# Mutating a nanobody against Clostridium shikimate kinase

Target, shikimate kinase from Clostridium: MKLLETNIVLIGMPGCGKTTIGKKLSEKIGVKFCDVDEYIVNYTKKSIGELFLKGEDYFRRIEREAIKELSKEYPQIIATGGGVVKDSRNINELKKNGTIIFINRPLENILSDINIKERPLLKEKPEKLYDIYKERYKLYKGYCNKEIINKNLYNCIDDICNYIKI

Starting nanobody, numbered sequentially along the chain: QVQLQESGGGLVQAGDSLRLSCTTSGSLSSFPTMGWFRQAPGEEREFGASIFRSGTTDYADSVKGRFTISRDNAKNTVYLQMNSLKAEDTAVYYCAASRRLVYDEADEYDYWGQGTQVTVSS

A model of the two together, with the target as the first chain:
Amino acid sequence: MKLLETNIVLIGMPGCGKTTIGKKLSEKIGVKFCDVDEYIVNYTKKSIGELFLKGEDYFRRIEREAIKELSKEYPQIIATGGGVVKDSRNINELKKNGTIIFINRPLENILSDINIKERPLLKEKPEKLYDIYKERYKLYKGYCNKEIINKNLYNCIDDICNYIKI
Amino acid sequence: QVQLQESGGGLVQAGDSLRLSCTTSGSLSSFPTMGWFRQAPGEEREFGASIFRSGTTDYADSVKGRFTISRDNAKNTVYLQMNSLKAEDTAVYYCAASRRLVYDEADEYDYWGQGTQVTVSS
Repeated sequence: MKLLETNIVLIGMPGCGKTTIGKKLSEKIGVKFCDVDEYIVNYTKKSIGELFLKGEDYFRRIEREAIKELSKEYPQIIATGGGVVKDSRNINELKKNGTIIFINRPLENILSDINIKERPLLKEKPEKLYDIYKERYKLYKGYCNKEIINKNLYNCIDDICNYIKI
Repeated sequence: QVQLQESGGGLVQAGDSLRLSCTTSGSLSSFPTMGWFRQAPGEEREFGASIFRSGTTDYADSVKGRFTISRDNAKNTVYLQMNSLKAEDTAVYYCAASRRLVYDEADEYDYWGQGTQVTVSS
């Protein structure tokens, strides 16, 4: 088992399991875990919702700066927000010191998850998830170094470890 | 305590250039954001320019293309290069620092310098 030398960056749809997978992977490998949205909240002292009140462009500007700060530190596991792929500059920064893994959780599994109410955009219009998928799937696929299917958490974590040879 | 000291202000003619400096008493790298604001007589303090620790900059529309903010971490100094100055650029210029990842609102900055006067005559 080798020591991790770079970041492992998780991208994917809202509800695909990035945070849960990231925390479990962090425990298994013994490296720090960071959620980009939590970092933003800590370093702006505003919730994500409050930041979006100033506009999505404002939030995306802050998100890009947070990613620049986070990507300088390694090794760690980084879970990203679902919209990080909307700006290729985020991907370029994350790749400097990291490997990007697309966590692909089947949409039907995401929709069946009781945690839908933790996603404000999906709370009233679950069909919004299909629109986001249509908009972003090719970005996730095109930007990642590896796509890993998340139908089972344990298998997903093992697949990640096998890919990064830990 | 954090202290910010501006310098480089003065009287110039329209079309001239001027460079302001802001020296911090502590490490510049400890601040995610540094900024320059300005206040004309009888007006509110307004955003001019900001620079993140990453080097990324933002500018008010009124100065974009004419002003350049930069930083030198080794000297703990932030600069504002002001080119093609206009009479409406006449103001007291304030350096500001924030411990937050923010950029364009004065109330989000925690520390302020005393200001340096820039006067642009026609």

All structures and effects on binding here were computed predictions, not measurements.

## Ser54→Phe + Leu101→Ala

The Ser54→Phe + Leu101→Ala mutant was predicted to bind more weakly than its parent sequence, the starting nanobody. Ser54 in CDR2 had hydrogen-bonded to target Glu65 and rested against Lys68. Leu101 in CDR3 had packed against target Tyr43, Glu65 and Ala66, with a backbone hydrogen bond to Tyr43. The mutant could not be placed reliably, and either the lost hydroxyl or the reduced packing surface may have been responsible.

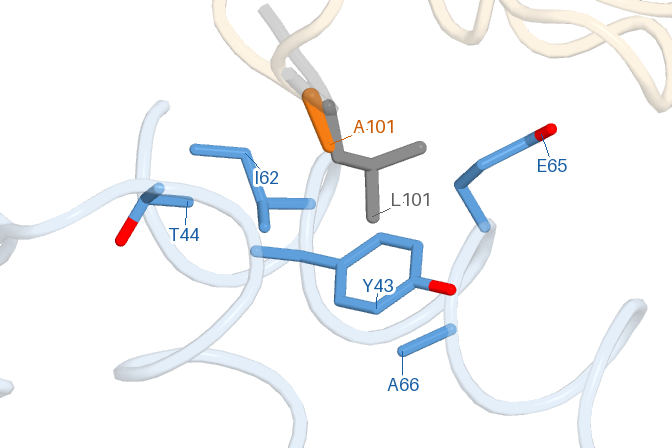
Leu101→Ala near target Tyr43, Ile62, Glu65 and Ala66, with the old side chain gray, the new one orange and target residues blue. Only one of the repeated predictions is pictured each time, with dashes for its possible hydrogen bonds; the discussion ignores those that don't recur across predictions.

## Glu105→Asp

The Glu105→Asp mutant was expected to bind less avidly than the parent sequence. Glu105 in CDR3 had formed a salt bridge with target Lys54. Aspartate kept the charge on a shorter arm, but no dependable complex emerged, leaving the cause unclear.

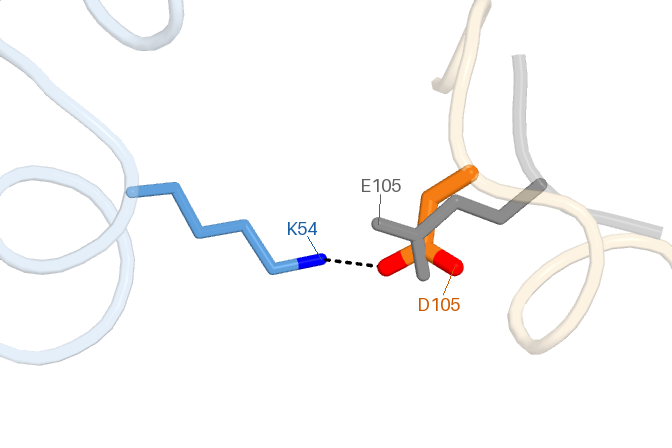
Glu105→Asp beside target Lys54.

## Pro32→Ile + Glu108→Asp

For Pro32→Ile + Glu108→Asp, the predicted verdict was a greatly improved binder. Pro32 in CDR1 had made no consistent contact, whereas isoleucine laid its branched hydrocarbon against target Tyr43. In CDR3, Asp108 preserved glutamate's salt bridge to target Lys46, and Leu101 gained contact with target Ile62. Extra nonpolar packing plausibly helped, although this mutant alone could not divide the credit. It became the parent sequence.

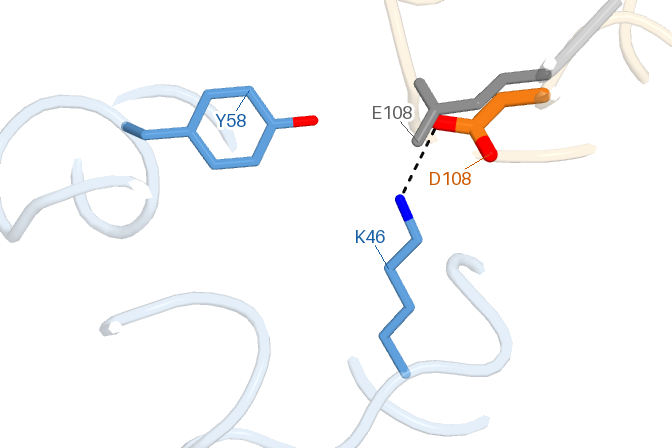
Glu108→Asp near target Lys46 and Tyr58.

## Thr56→Gln

Thr56→Gln brought a steep decline in predicted binding. Thr56 in CDR2 had hydrogen-bonded to target Glu65 and Lys68 while packing against Glu65. The mutant had no trustworthy pose. Glutamine can also make hydrogen bonds, but its longer, more flexible side chain probably could not reproduce the close geometry of the threonine.

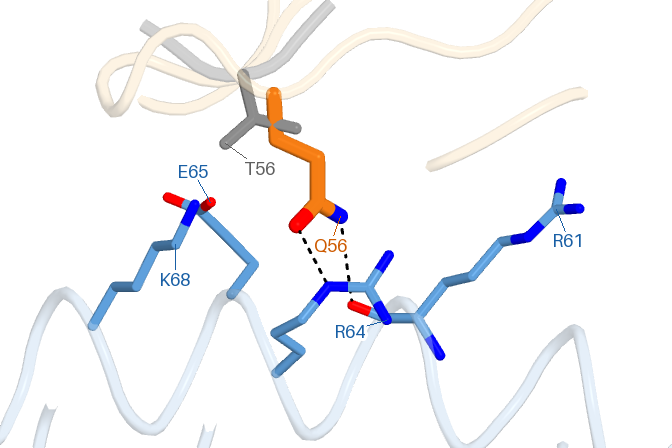
Thr56→Gln among target Arg61, Arg64, Glu65 and Lys68.

## Val102→Thr

Set against the parent sequence, Val102→Thr was a stronger binder in the prediction, and it was carried forward. Val102 in CDR3 had only grazed target Ile62, and threonine brushed both Tyr58 and Ile62. Such faint contacts did not explain the gain, though a hydroxyl may suit a little-buried position better than a methyl.

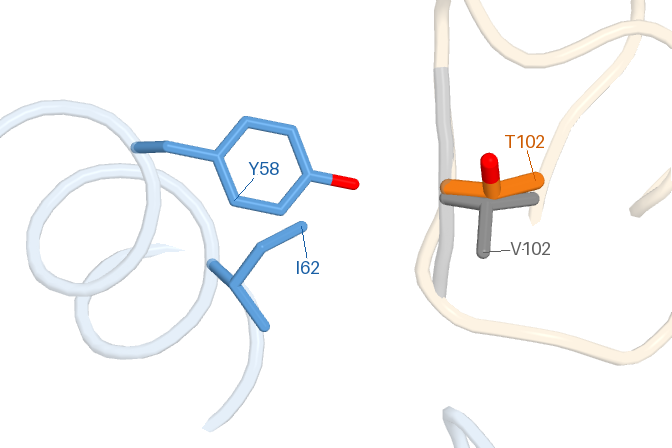
Val102→Thr beside target Tyr58 and Ile62.

## Asp108→Glu

The Asp108→Glu mutant was predicted to bind less avidly than the parent sequence, so aspartate stayed. Both acids formed a salt bridge with target Lys46, and the shorter one perhaps paid less in lost flexibility. This reversal suggested that Asp108 had contributed to the earlier gain alongside Ile32.

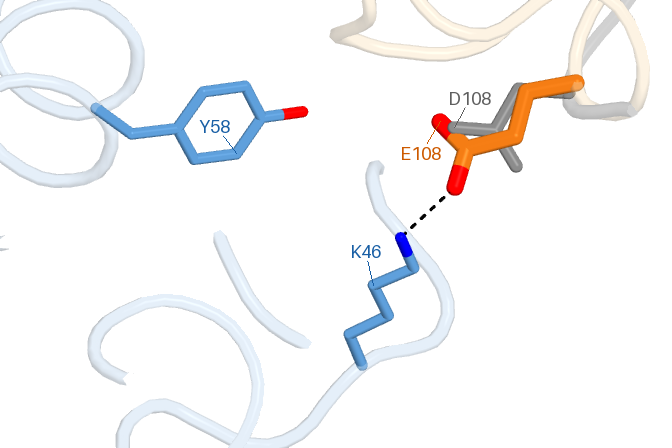
Asp108→Glu near target Lys46 and Tyr58.

## Phe52→Leu

The computed verdict on Phe52→Leu was a severely impaired binder. Phe52 in CDR2 had packed against target Glu65, and with leucine no convincing binding mode was found. Hydrophobicity alone was apparently insufficient, perhaps because a flat ring fits better against the glutamate's side chain.

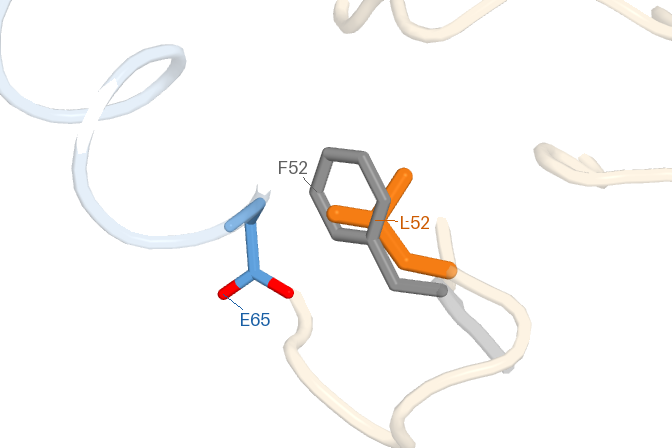
Phe52→Leu beside target Glu65.

## Glu105→Ile

Glu105→Ile produced essentially no change in predicted binding and was not adopted. Glutamate had both packed against target Lys54 and paired with its charge. Isoleucine gave up the salt bridge but packed against Lys54 and Tyr58. Either the new packing compensated, or that salt bridge was worth little in this parent sequence.

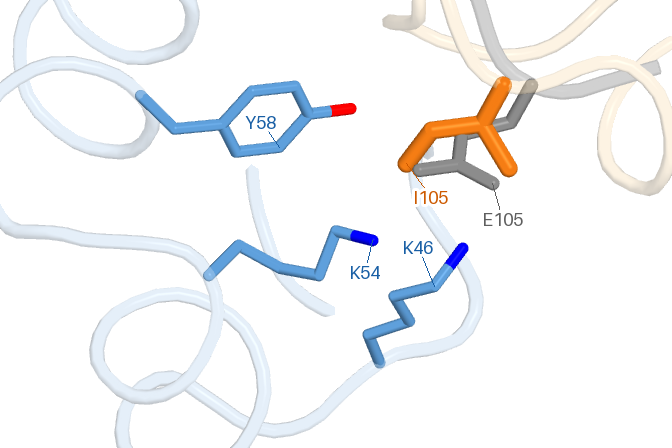
Glu105→Ile near target Lys46, Lys54 and Tyr58.

## Ser54→Glu

Compared with the parent sequence, Ser54→Glu was modelled as a much weaker binder. Serine's hydrogen bond to target Glu65 disappeared. Glutamate still touched target Lys68 and formed a salt bridge with Lys72, but it also pressed against the like-charged Glu69. Elsewhere, the binder's Arg53, Thr56 and Arg100 lost their packing against target Glu69, Glu65 and Tyr43, respectively. One new ion pair apparently could not offset the repulsion and the loss of a small, well-placed hydroxyl.

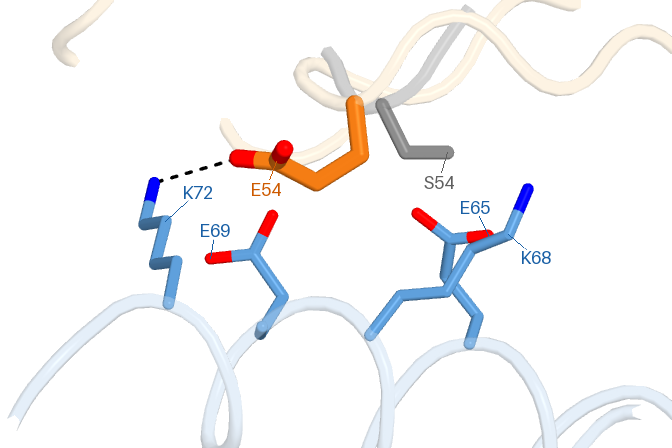
Ser54→Glu among target Glu65, Lys68, Glu69 and Lys72.

## Ser54→Arg + Arg100→Thr

The Ser54→Arg + Arg100→Thr mutant was expected to bind far less avidly than the parent sequence. It removed both serine's hydroxyl at target Glu65 and the CDR3 arginine that lay against target Tyr43, and its placement was uncertain. Neither mutation could be blamed alone, but the result fitted a preference for a small polar residue at binder position 54.

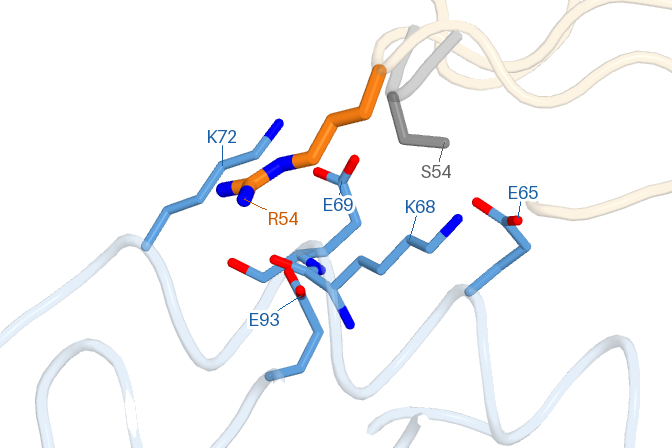
Ser54→Arg, laid onto the parent sequence's pose, near target Glu65, Lys68, Glu69 and Lys72.

## Tyr103→Ile

Tyr103→Ile was judged an improved binder in the prediction and became the parent sequence. Tyr103 in CDR3 had packed against target Tyr58, Arg61 and Ile62 and hydrogen-bonded to Arg61. Isoleucine kept the same packing partners without the hydrogen bond. This helical patch therefore seemed to reward compact nonpolar fit more than a polar link.

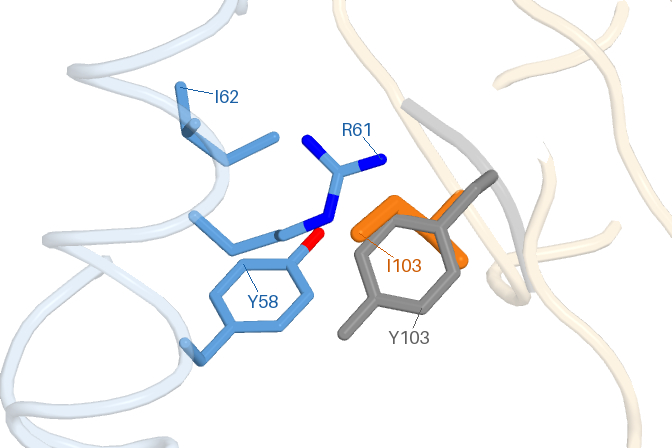
Tyr103→Ile against target Tyr58, Arg61 and Ile62.

## Phe52→Asn + Asp104→Thr

With Phe52→Asn + Asp104→Thr, predicted binding fell sharply. Phe52 had packed against target Arg61 and Glu65, whereas asparagine contacted only Glu65, adding a hydrogen bond. In CDR3, Asp104 had formed a salt bridge with target Lys54, while threonine merely skimmed Tyr58.

The binder's Ser54 gained a backbone hydrogen bond to target Glu69 and Leu101 reached target Thr44, but Arg53 lost its salt bridge to Glu69 and Arg100 left Tyr43. Losing the ring probably mattered, given the leucine result, though the two mutations were not separated.

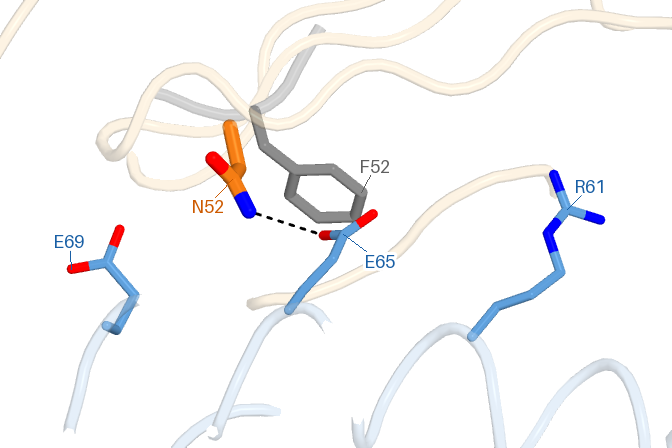
Phe52→Asn near target Arg61, Glu65 and Glu69.

## Phe52→Trp

Against the parent sequence, Phe52→Trp was a weaker predicted binder. Tryptophan still packed against target Glu65 but not Arg61. The binder's Thr56 lost its hydrogen bond to Glu65 and Leu101 lost contact with target Tyr39, although Glu105 gained a salt bridge to target Lys46. The milder penalty than with leucine suggested that an aromatic ring helped, but that the larger one disturbed its neighbours.

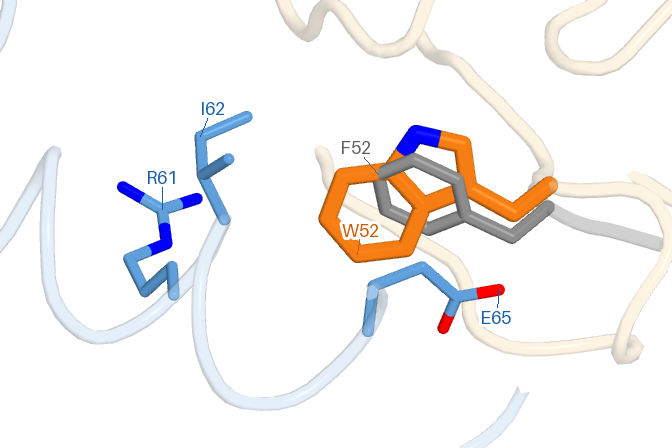
Phe52→Trp near target Arg61, Ile62 and Glu65.

## Asp58→Glu + Leu101→Phe

The Asp58→Glu + Leu101→Phe mutant was predicted to bind more avidly than the parent sequence and replaced it. In CDR2, Glu58 kept aspartate's salt bridge to target Arg61 and added packing against it. Phe101 retained leucine's backbone hydrogen bond to target Tyr43 and its contacts with Tyr39, Tyr43, Ile62, Glu65 and Ala66, while extending to Glu69. The binder's Arg100 also reached target Thr44, and Arg53 no longer sat near the like-charged target Lys72. Both mutations plausibly filled out existing interactions, but their separate shares were unknown.

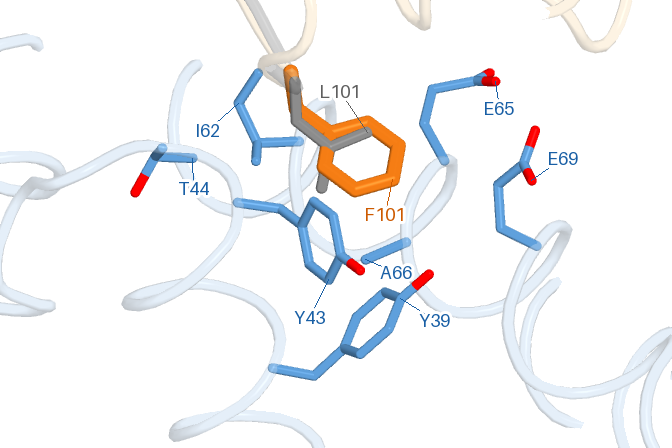
Leu101→Phe among target Tyr39, Tyr43, Ile62, Glu65, Ala66 and Glu69.

## Glu105→Asp, revisited

Made in the current parent sequence, Glu105→Asp left predicted binding about the same, and glutamate was retained. Aspartate gave up the packing and salt bridge with target Lys54 and paired with Lys46 instead. The same mutation had been unfavorable in the starting nanobody, so its effect appeared to depend on the rest of the interface.

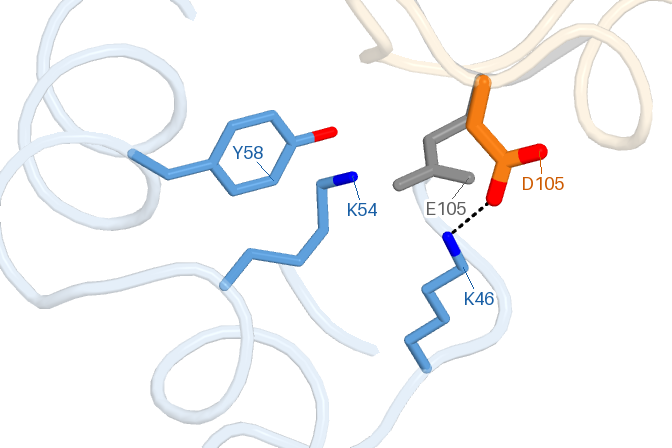
Glu105→Asp near target Lys46, Lys54 and Tyr58.

## What the predictions favored

The best design carried Pro32→Ile, Asp58→Glu, Leu101→Phe, Val102→Thr, Tyr103→Ile and Glu108→Asp. It had a confidently modelled interface and was predicted to bind far better than the starting nanobody.

Its sequence: QVQLQESGGGLVQAGDSLRLSCTTSGSLSSFITMGWFRQAPGEEREFGASIFRSGTTEYADSVKGRFTISRDNAKNTVYLQMNSLKAEDTAVYYCAASRRFTIDEADDYDYWGQGTQVTVSS

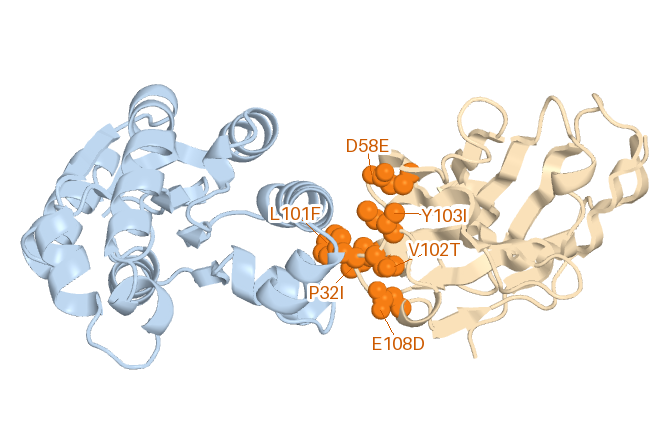
The whole final complex, with the target pale blue, the binder pale orange and side chains that differ from the start as orange spheres.

The predictions favored nonpolar packing on the target's helices. The binder's Ile32 and Phe101 met target Tyr43, with Phe101 also anchored there by its backbone, while Ile103 covered target Tyr58, Arg61 and Ile62. Beside them, binder position 102 did better with threonine than valine.

Around target Glu65, the predictions called for a precise fit from the binder: phenylalanine at 52 and small hydroxyl side chains at 54 and 56. Every mutant that altered these positions lost predicted binding, so longer or charged residues at 54 and 56, and smaller or larger ones at 52, were the changes to avoid.

Complementary charges completed the modelled interface, pairing binder Arg53 with target Glu69, Glu58 with Arg61, Asp104 with Lys54 and Asp108 with Lys46. The predictions preferred the shorter acid at binder position 108, whereas position 105 tolerated a different acid or a nonpolar side chain in the improved designs.